# Reshaping a minibinder against a cupin protein

The target was a cupin domain-containing protein from the Terrabacteria group.

Target sequence: MSAYKVVNLMEIENSVGDRAPGLEGRMARKHLESRDLGVSHWRYTPNFRAPASHRHGEQEEAYIVVSGSGRVRLGDEIVDLHLWDVVRVAPEVVRGFESGPDGLELIAVGGPRPEEGDGELADDPWPEQD

The binder was a helical miniprotein of 91 residues.

Starting sequence: GEEERRERERAYREFLESVEENLREARRLAEDEDITRRERRKLERYIQLAEFVIGFVEVEGLDFFLRFNRRSFERVERRFDRIKEEIERRR

Predicted starting complex, target first:
Amino acid sequence: MSAYKVVNLMEIENSVGDRAPGLEGRMARKHLESRDLGVSHWRYTPNFRAPASHRHGEQEEAYIVVSGSGRVRLGDEIVDLHLWDVVRVAPEVVRGFESGPDGLELIAVGGPRPEEGDGELADDPWPEQD
Amino acid sequence: GEEERRERERAYREFLESVEENLREARRLAEDEDITRRERRKLERYIQLAEFVIGFVEVEGLDFFLRFNRRSFERVERRFDRIKEEIERRR
């Protein structure tokens, strides 16, 4: 394992292939050969709510808005996101994303996690916003 | 061990087969004139979710499947079962 590695996120295969035409995701951890860090890129077409929310058992994550705008549901709360916002999310908090009218691109980073069983998909609806 | 890995690989393949079959059936039901608008909307949401999950699981493989707990994938399967039961009770 090398002491460093450089990859271009856009040269990584889109993880959803052609199946989800509103969303792209590119997972860099394995390509970087990273022990402790998760890194991924996410792109949402305009006005698109991702079909899944999720949470973790142990992995803390942060999300950086690198293009466009949108919203994030954080448990029972919805927060607006603007370019260069960074949101840190504790593992247990259910998070899901929705893009604004110009789309949304995020960089996600994650801390250490167990190899298996850390992720949990959530199927509850987004909270209604007051 | 190797036996556990083979069992995990079997679970992975079984999940993919199950969700693909459910997806085909969901699409067929969504085109049926007999379903209500509410039922069609539930089917469409399921289709969107299933396509997203299958996409990840196919491209990222067993490692991705194992990163999520078993309950996650059971929820996806049960969501479709509940929609079918609802439609059958109405019919």

The target's site comprised a loop from N14 to A20, a largely nonpolar patch around L23, M27, W42, P51 and A52, and an acidic stretch from E115 to D123. All structures and binding outcomes here are computational predictions, drawn from a model's assessment of the interface, and none was measured. Each mutant was compared with the parent sequence, meaning the best design so far, and its swaps were carried forward only where stated.

## 1. N22L

Binder N22, in helix 1, had no stable contact with the target. Predicted binding was weaker with leucine. The new residue made no lasting contact either, and the salt bridge from binder R8 to target E116 disappeared. Local contacts do not explain this result.

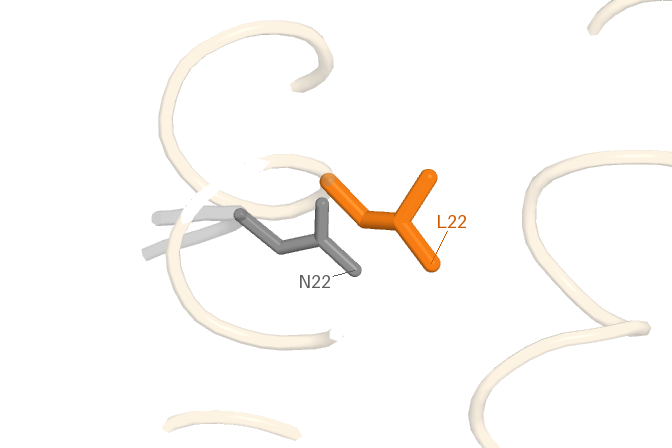
The N22L swap, with the old side chain gray and the new one orange; target residues, blue in close-ups, are too distant to appear. Here and below, any dashes link polar atoms that lie close in one sampled model; a bond that most other predictions lack is treated as absent in the text.

## 2. F56I, F68Q and S72Y

Binder F56 lay against target S15, V16, M27 and W42, binder F68 against target G119 to L121, and binder S72 hydrogen-bonded to the target's L121 backbone. This mutant was a poorer predicted binder. In a shifted pose, isoleucine kept only W42, glutamine met target D118, and tyrosine covered target L121 to D123. Losing two phenyl rings may have outweighed the added tyrosine.

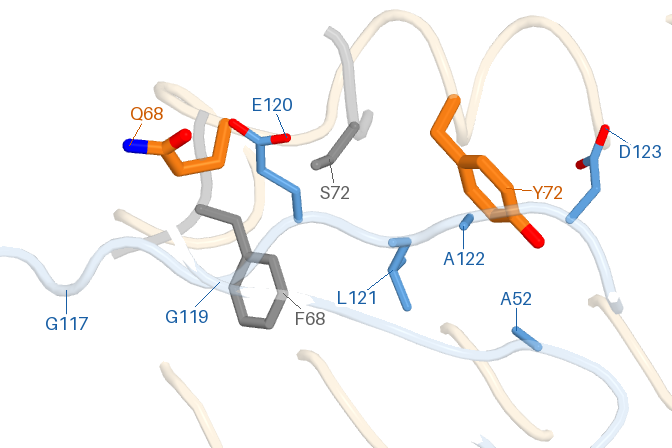
F68Q and S72Y beside target A52, G117 and G119 to D123.

## 3. R67A

Binder R67, in helix 3, sat near target R113 and formed backbone hydrogen bonds with target G117, D118 and G119. The mutant was predicted to bind more weakly. Alanine removed a pairing of like charges but retained only the G119 bond, suggesting that arginine helped position the backbone.

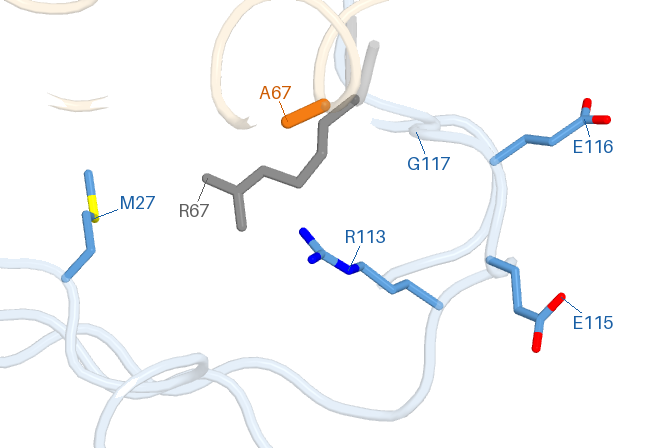
R67A with target M27, R113 and E115 to G117.

## 4. R8K, F56Q and V76T

Binder R8 paired with target E116, F56 occupied the nonpolar patch, and V76 grazed target L121. By the model, this mutant was far less likely to bind. No reliable pose emerged. A polar amide on the hydrophobic patch is a plausible cause, though the swaps were not separated.

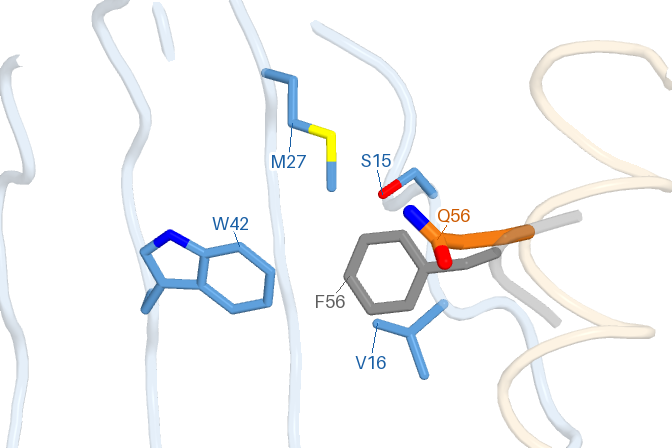
F56Q with target S15, V16, M27 and W42.

## 5. F52Y, F56R and F68I

Binder F52, in helix 2, nestled among target V16, L23, P51 and A52, while F56 and F68 covered the nonpolar patch and acidic stretch. Predicted binding was much weaker. Tyrosine lost target L23, arginine only brushed target V16, and isoleucine kept just target E120. Adding polarity and charge to a greasy surface probably contributed.

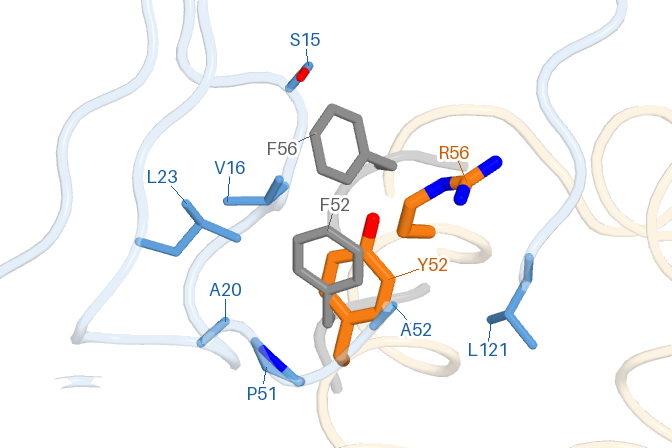
F52Y and F56R among target residues including V16, L23, P51 and A52.

## 6. L66I

Binder L66, in helix 3, rested on target E116 and bonded to the target's G117 backbone. The swap gave a poorer predicted binder. Isoleucine scarcely reached E116 and lacked the G117 bond, and binder F56 lost its hold on target S15. Branching close to the backbone may have fitted badly in this parent sequence.

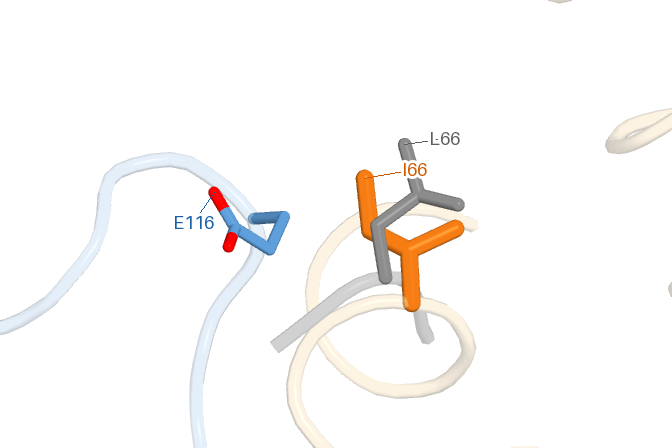
L66I next to target E116.

## 7. G55Y, F68L and S72L

Binder G55, in helix 2, lightly touched target S15, V16 and R19, while binder F68 and S72 both met target L121. The model predicted weaker binding. The pose moved, with tyrosine contacting the target's loop and W42. Binder L68 only skimmed target E120, and L72 packed without serine's hydrogen bond. The added packing apparently did not repay these losses.

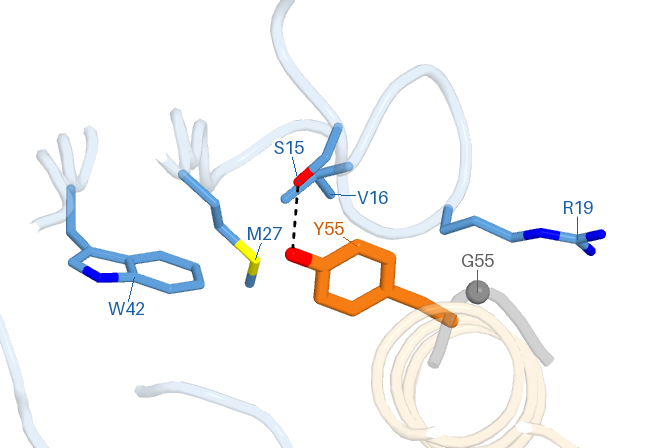
G55Y near target S15, V16, R19, M27 and W42, with the old binder overlaid on the new pose.

## 8. I54L, L66V and S72G

Binder I54 leaned on target R19, while L66 and S72 bonded to the target backbone at G117 and L121. This combination was less likely to bind, by the model. Leucine preserved the R19 contact, but both hydrogen bonds vanished, as did one from binder R67 to target G117. The grip on the acidic stretch probably loosened.

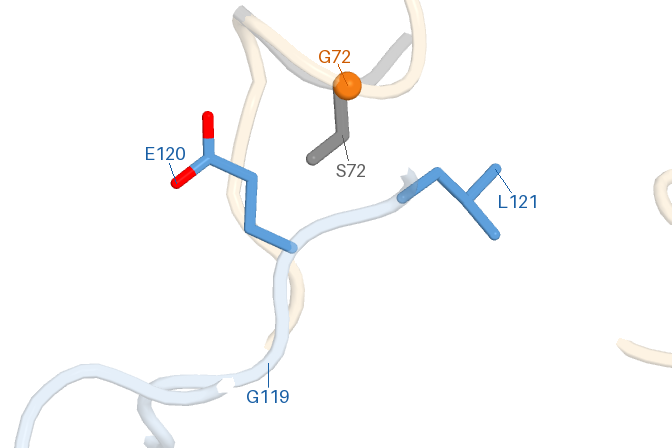
S72G beside target G119, E120 and L121.

## 9. F56Y

Binder F56 touched target S15, V16, M27 and W42. With tyrosine there, predicted binding was far weaker, and the model found no dependable pose. The only addition was a hydroxyl group, which suggests that this spot lacked either room or a hydrogen-bond partner for it.

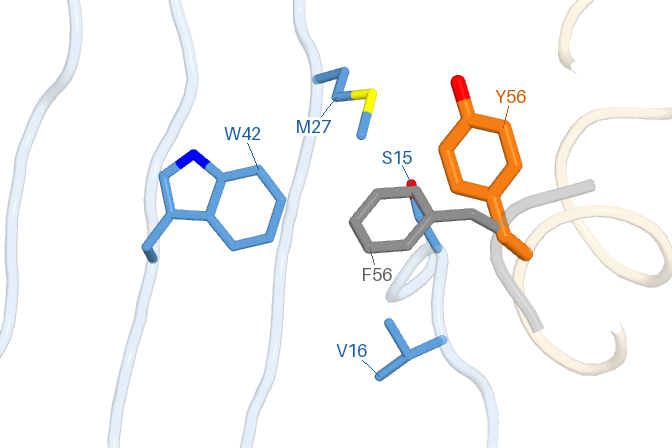
F56Y with target S15, V16, M27 and W42.

## 10. I54M, L66Q and R75Y

Binder I54 contacted target R19, and L66 met target E116 and G117. Binder R75, in helix 4, formed a salt bridge with target E120 and also reached target L121 and D123. The mutant was predicted to bind more tightly and became the parent sequence, carrying all three swaps forward.

Methionine stayed on R19, and glutamine hydrogen-bonded to target R113. Tyrosine lay along target L121 to D123, bonding to the backbone of A122 and D123 and to the D123 side chain. A ring with a polar tip may suit this stretch, but this mutant alone could not assign credit.

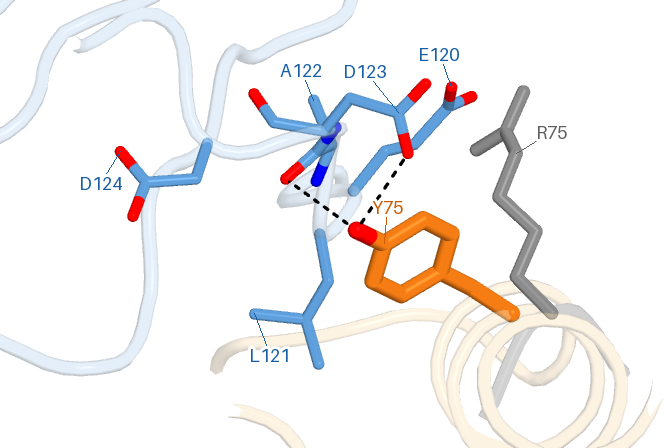
R75Y alongside target E120 to D124.

## 11. Y75R

This swap replaced binder Y75, which lay along target L121 to D123, with the original arginine. Predicted binding was weaker. Arginine recovered the salt bridge to target E120 but lacked the hydrogen bonds to A122 and D123. The isolated reversal supports a contribution from tyrosine: even on an acidic surface, packing with hydrogen bonds can apparently outdo a positive charge.

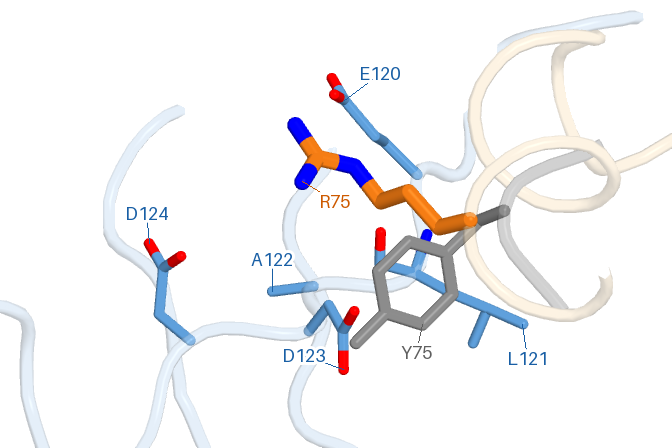
Y75R alongside target E120 to D124.

## 12. G55A, R67A and Y75R

Binder G55 faced the target's loop, R67 bonded to the target's G119 backbone, and Y75 covered target L121 to D123. The result was a much poorer predicted binder. The pose shifted as binder A55 pressed on target V16 and R19, although A67 still made backbone bonds and R75 formed salt bridges. Crowding at the loop may have compounded the loss of tyrosine.

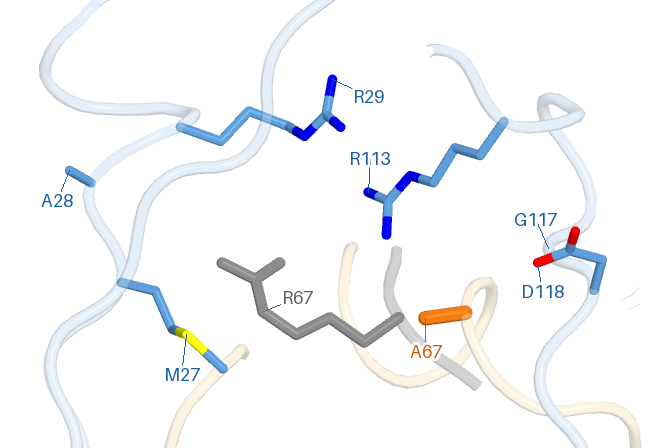
R67A with target M27 to R29, R113, G117 and D118.

## 13. I35V

Binder I35 sat in a loop, without persistent target contact. The valine mutant was predicted to bind more weakly. Valine also stayed clear of the target, while binder F52 lost contact with target W42. Any effect was presumably indirect, and the contacts leave it unexplained.

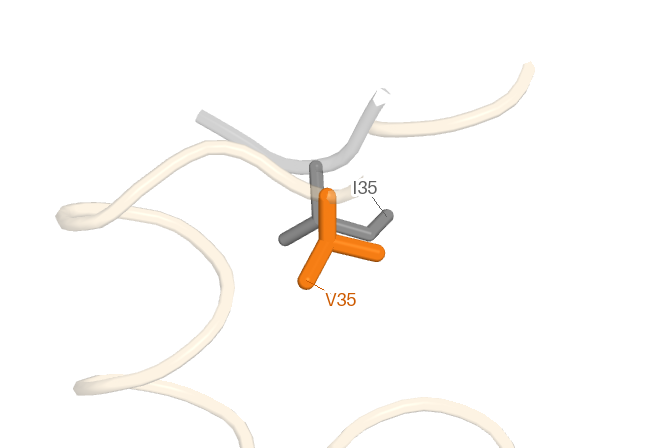
I35V, with no target residue near enough to show.

## 14. Q66I, R67A and N69M

Binder Q66 hydrogen-bonded to target R113, R67 to target G119, and N69 to target G119 and E120. By the model, binding became less likely. None of the replacements kept those bonds, though methionine reached target L121. Losing this polar network probably cost more than one nonpolar contact returned.

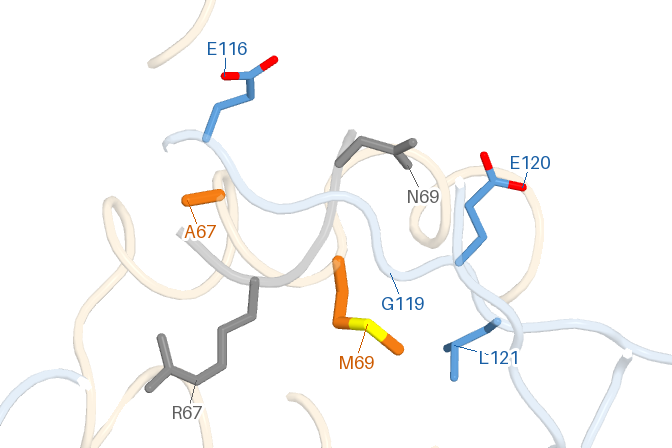
R67A and N69M near target E116 and G119 to L121, with the old binder overlaid on the new pose.

## 15. E60Q, S72K and V76E

Binder E60 bonded to target S15 and paired with target K30, while S72 held, and V76 grazed, target L121. Predicted binding was far weaker. In an altered pose, glutamine lost both interactions, lysine moved to target E120, and glutamate lay against target D123. A lost salt bridge and two neighboring acids could each have hurt.

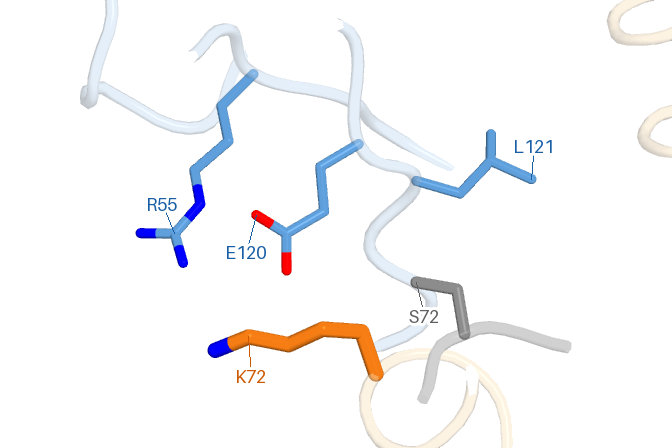
S72K near target R55, E120 and L121, with the old binder overlaid on the new pose.

## 16. F52Y, M54A and Y75R

Binder F52 sat in the nonpolar patch, M54 on target R19, and Y75 along target L121 to D123. This mutant was predicted to bind much more weakly. The pose changed, tyrosine lost target V16 and W42, alanine still met R19, and arginine paired only with target E120. Both mutants containing F52Y fared very badly, hinting that the hydroxyl was unwelcome, but neither isolated it.

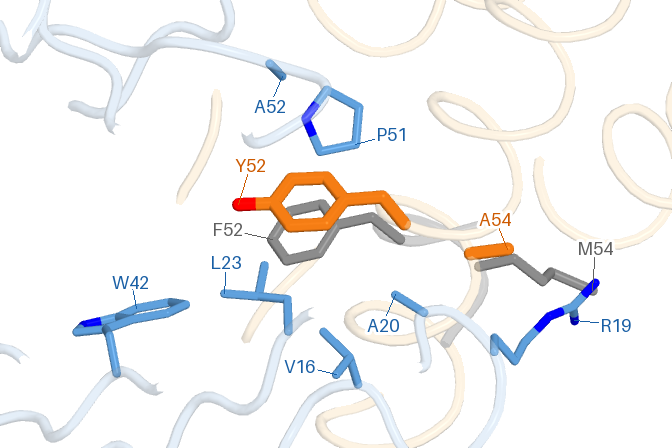
F52Y and M54A among target V16, R19, A20, L23, W42, P51 and A52.

## 17. G55A

Binder G55 made only glancing contact with target S15, V16 and R19. Alanine produced a far poorer predicted binder. Its methyl group pressed against V16 and R19, while binder E58 and E60 lost packing on the same loop. Glycine probably allowed a close approach that both alanine and the earlier tyrosine obstructed.

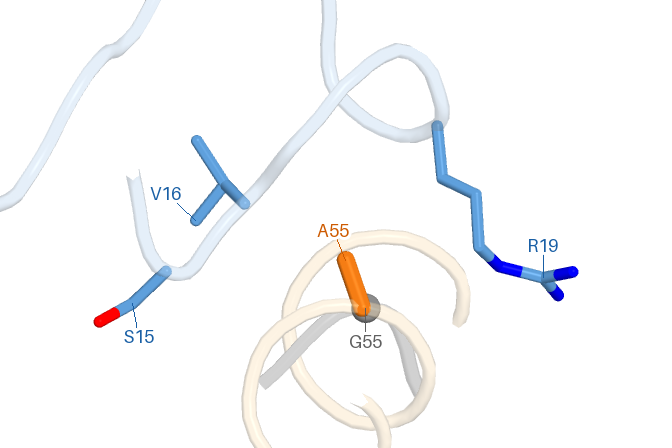
G55A facing target S15, V16 and R19.

## 18. E58Q, F65L and F68V

Binder E58 formed a salt bridge with target R19, F65 bonded to the target's G117 backbone, and F68 touched target H54, G119 and L121. Predicted binding was weaker. In a displaced pose, glutamine met R19 without the charge pairing, and leucine and valine hardly reached G119. The smaller side chains may have left the acidic stretch poorly supported.

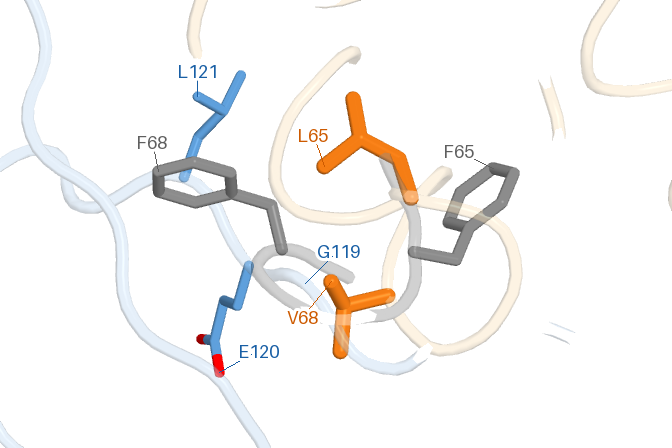
F68V and F65L near target G119 to L121, with the old binder overlaid on the new pose.

## 19. Q66I

Binder Q66 hydrogen-bonded to target R113. With isoleucine, predicted binding was stronger, and the swap was kept. Binder I66 formed a backbone bond with target G117, and binder F52 gained contacts with target A20, F48 and A50. Isoleucine had lacked that bond in mutants 6 and 14, so its benefit probably depended on the surrounding sequence.

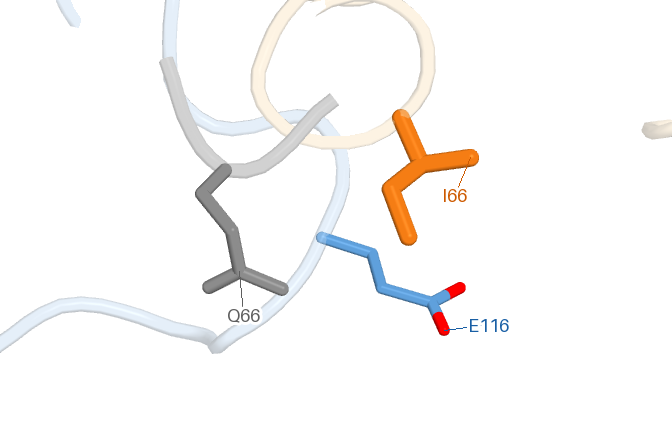
Q66I near target E116, with the old binder overlaid on the new pose.

## What this target wants from a binder

The best predicted binder was mutant 19, which differed from the start by I54M, L66I and R75Y.

Final sequence: GEEERRERERAYREFLESVEENLREARRLAEDEDITRRERRKLERYIQLAEFVMGFVEVEGLDFFIRFNRRSFEYVERRFDRIKEEIERRR

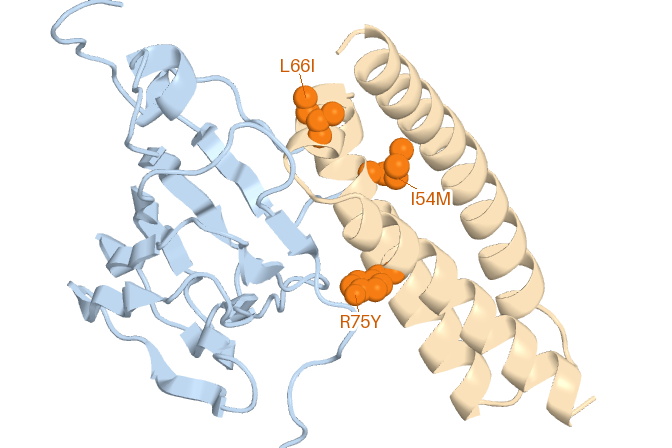
The final complex, with the target pale blue, the binder pale orange and the side chains that differ from the start as orange spheres.

On binder helix 2, the predictions favor phenylalanines at 52 and 56 against the nonpolar patch, and glycine at 55 beside the target's loop. Target R19 was flanked by binder M54 and the acidic E20, E51 and E58, though methionine's own contribution was never isolated.

Along the target's acidic stretch, the predictions favor backbone hydrogen bonds from binder positions 66, 67 and 69, with arginine retained at 67, phenylalanine at 68, serine at 72 and tyrosine at 75. Isoleucine at 66 helped only once M54 and Y75 were present and its neighbors were intact.

The predictions argue against polar groups at binder position 56 and probably 52, added bulk at 55, and swaps that break the backbone bonds to target G117 through L121.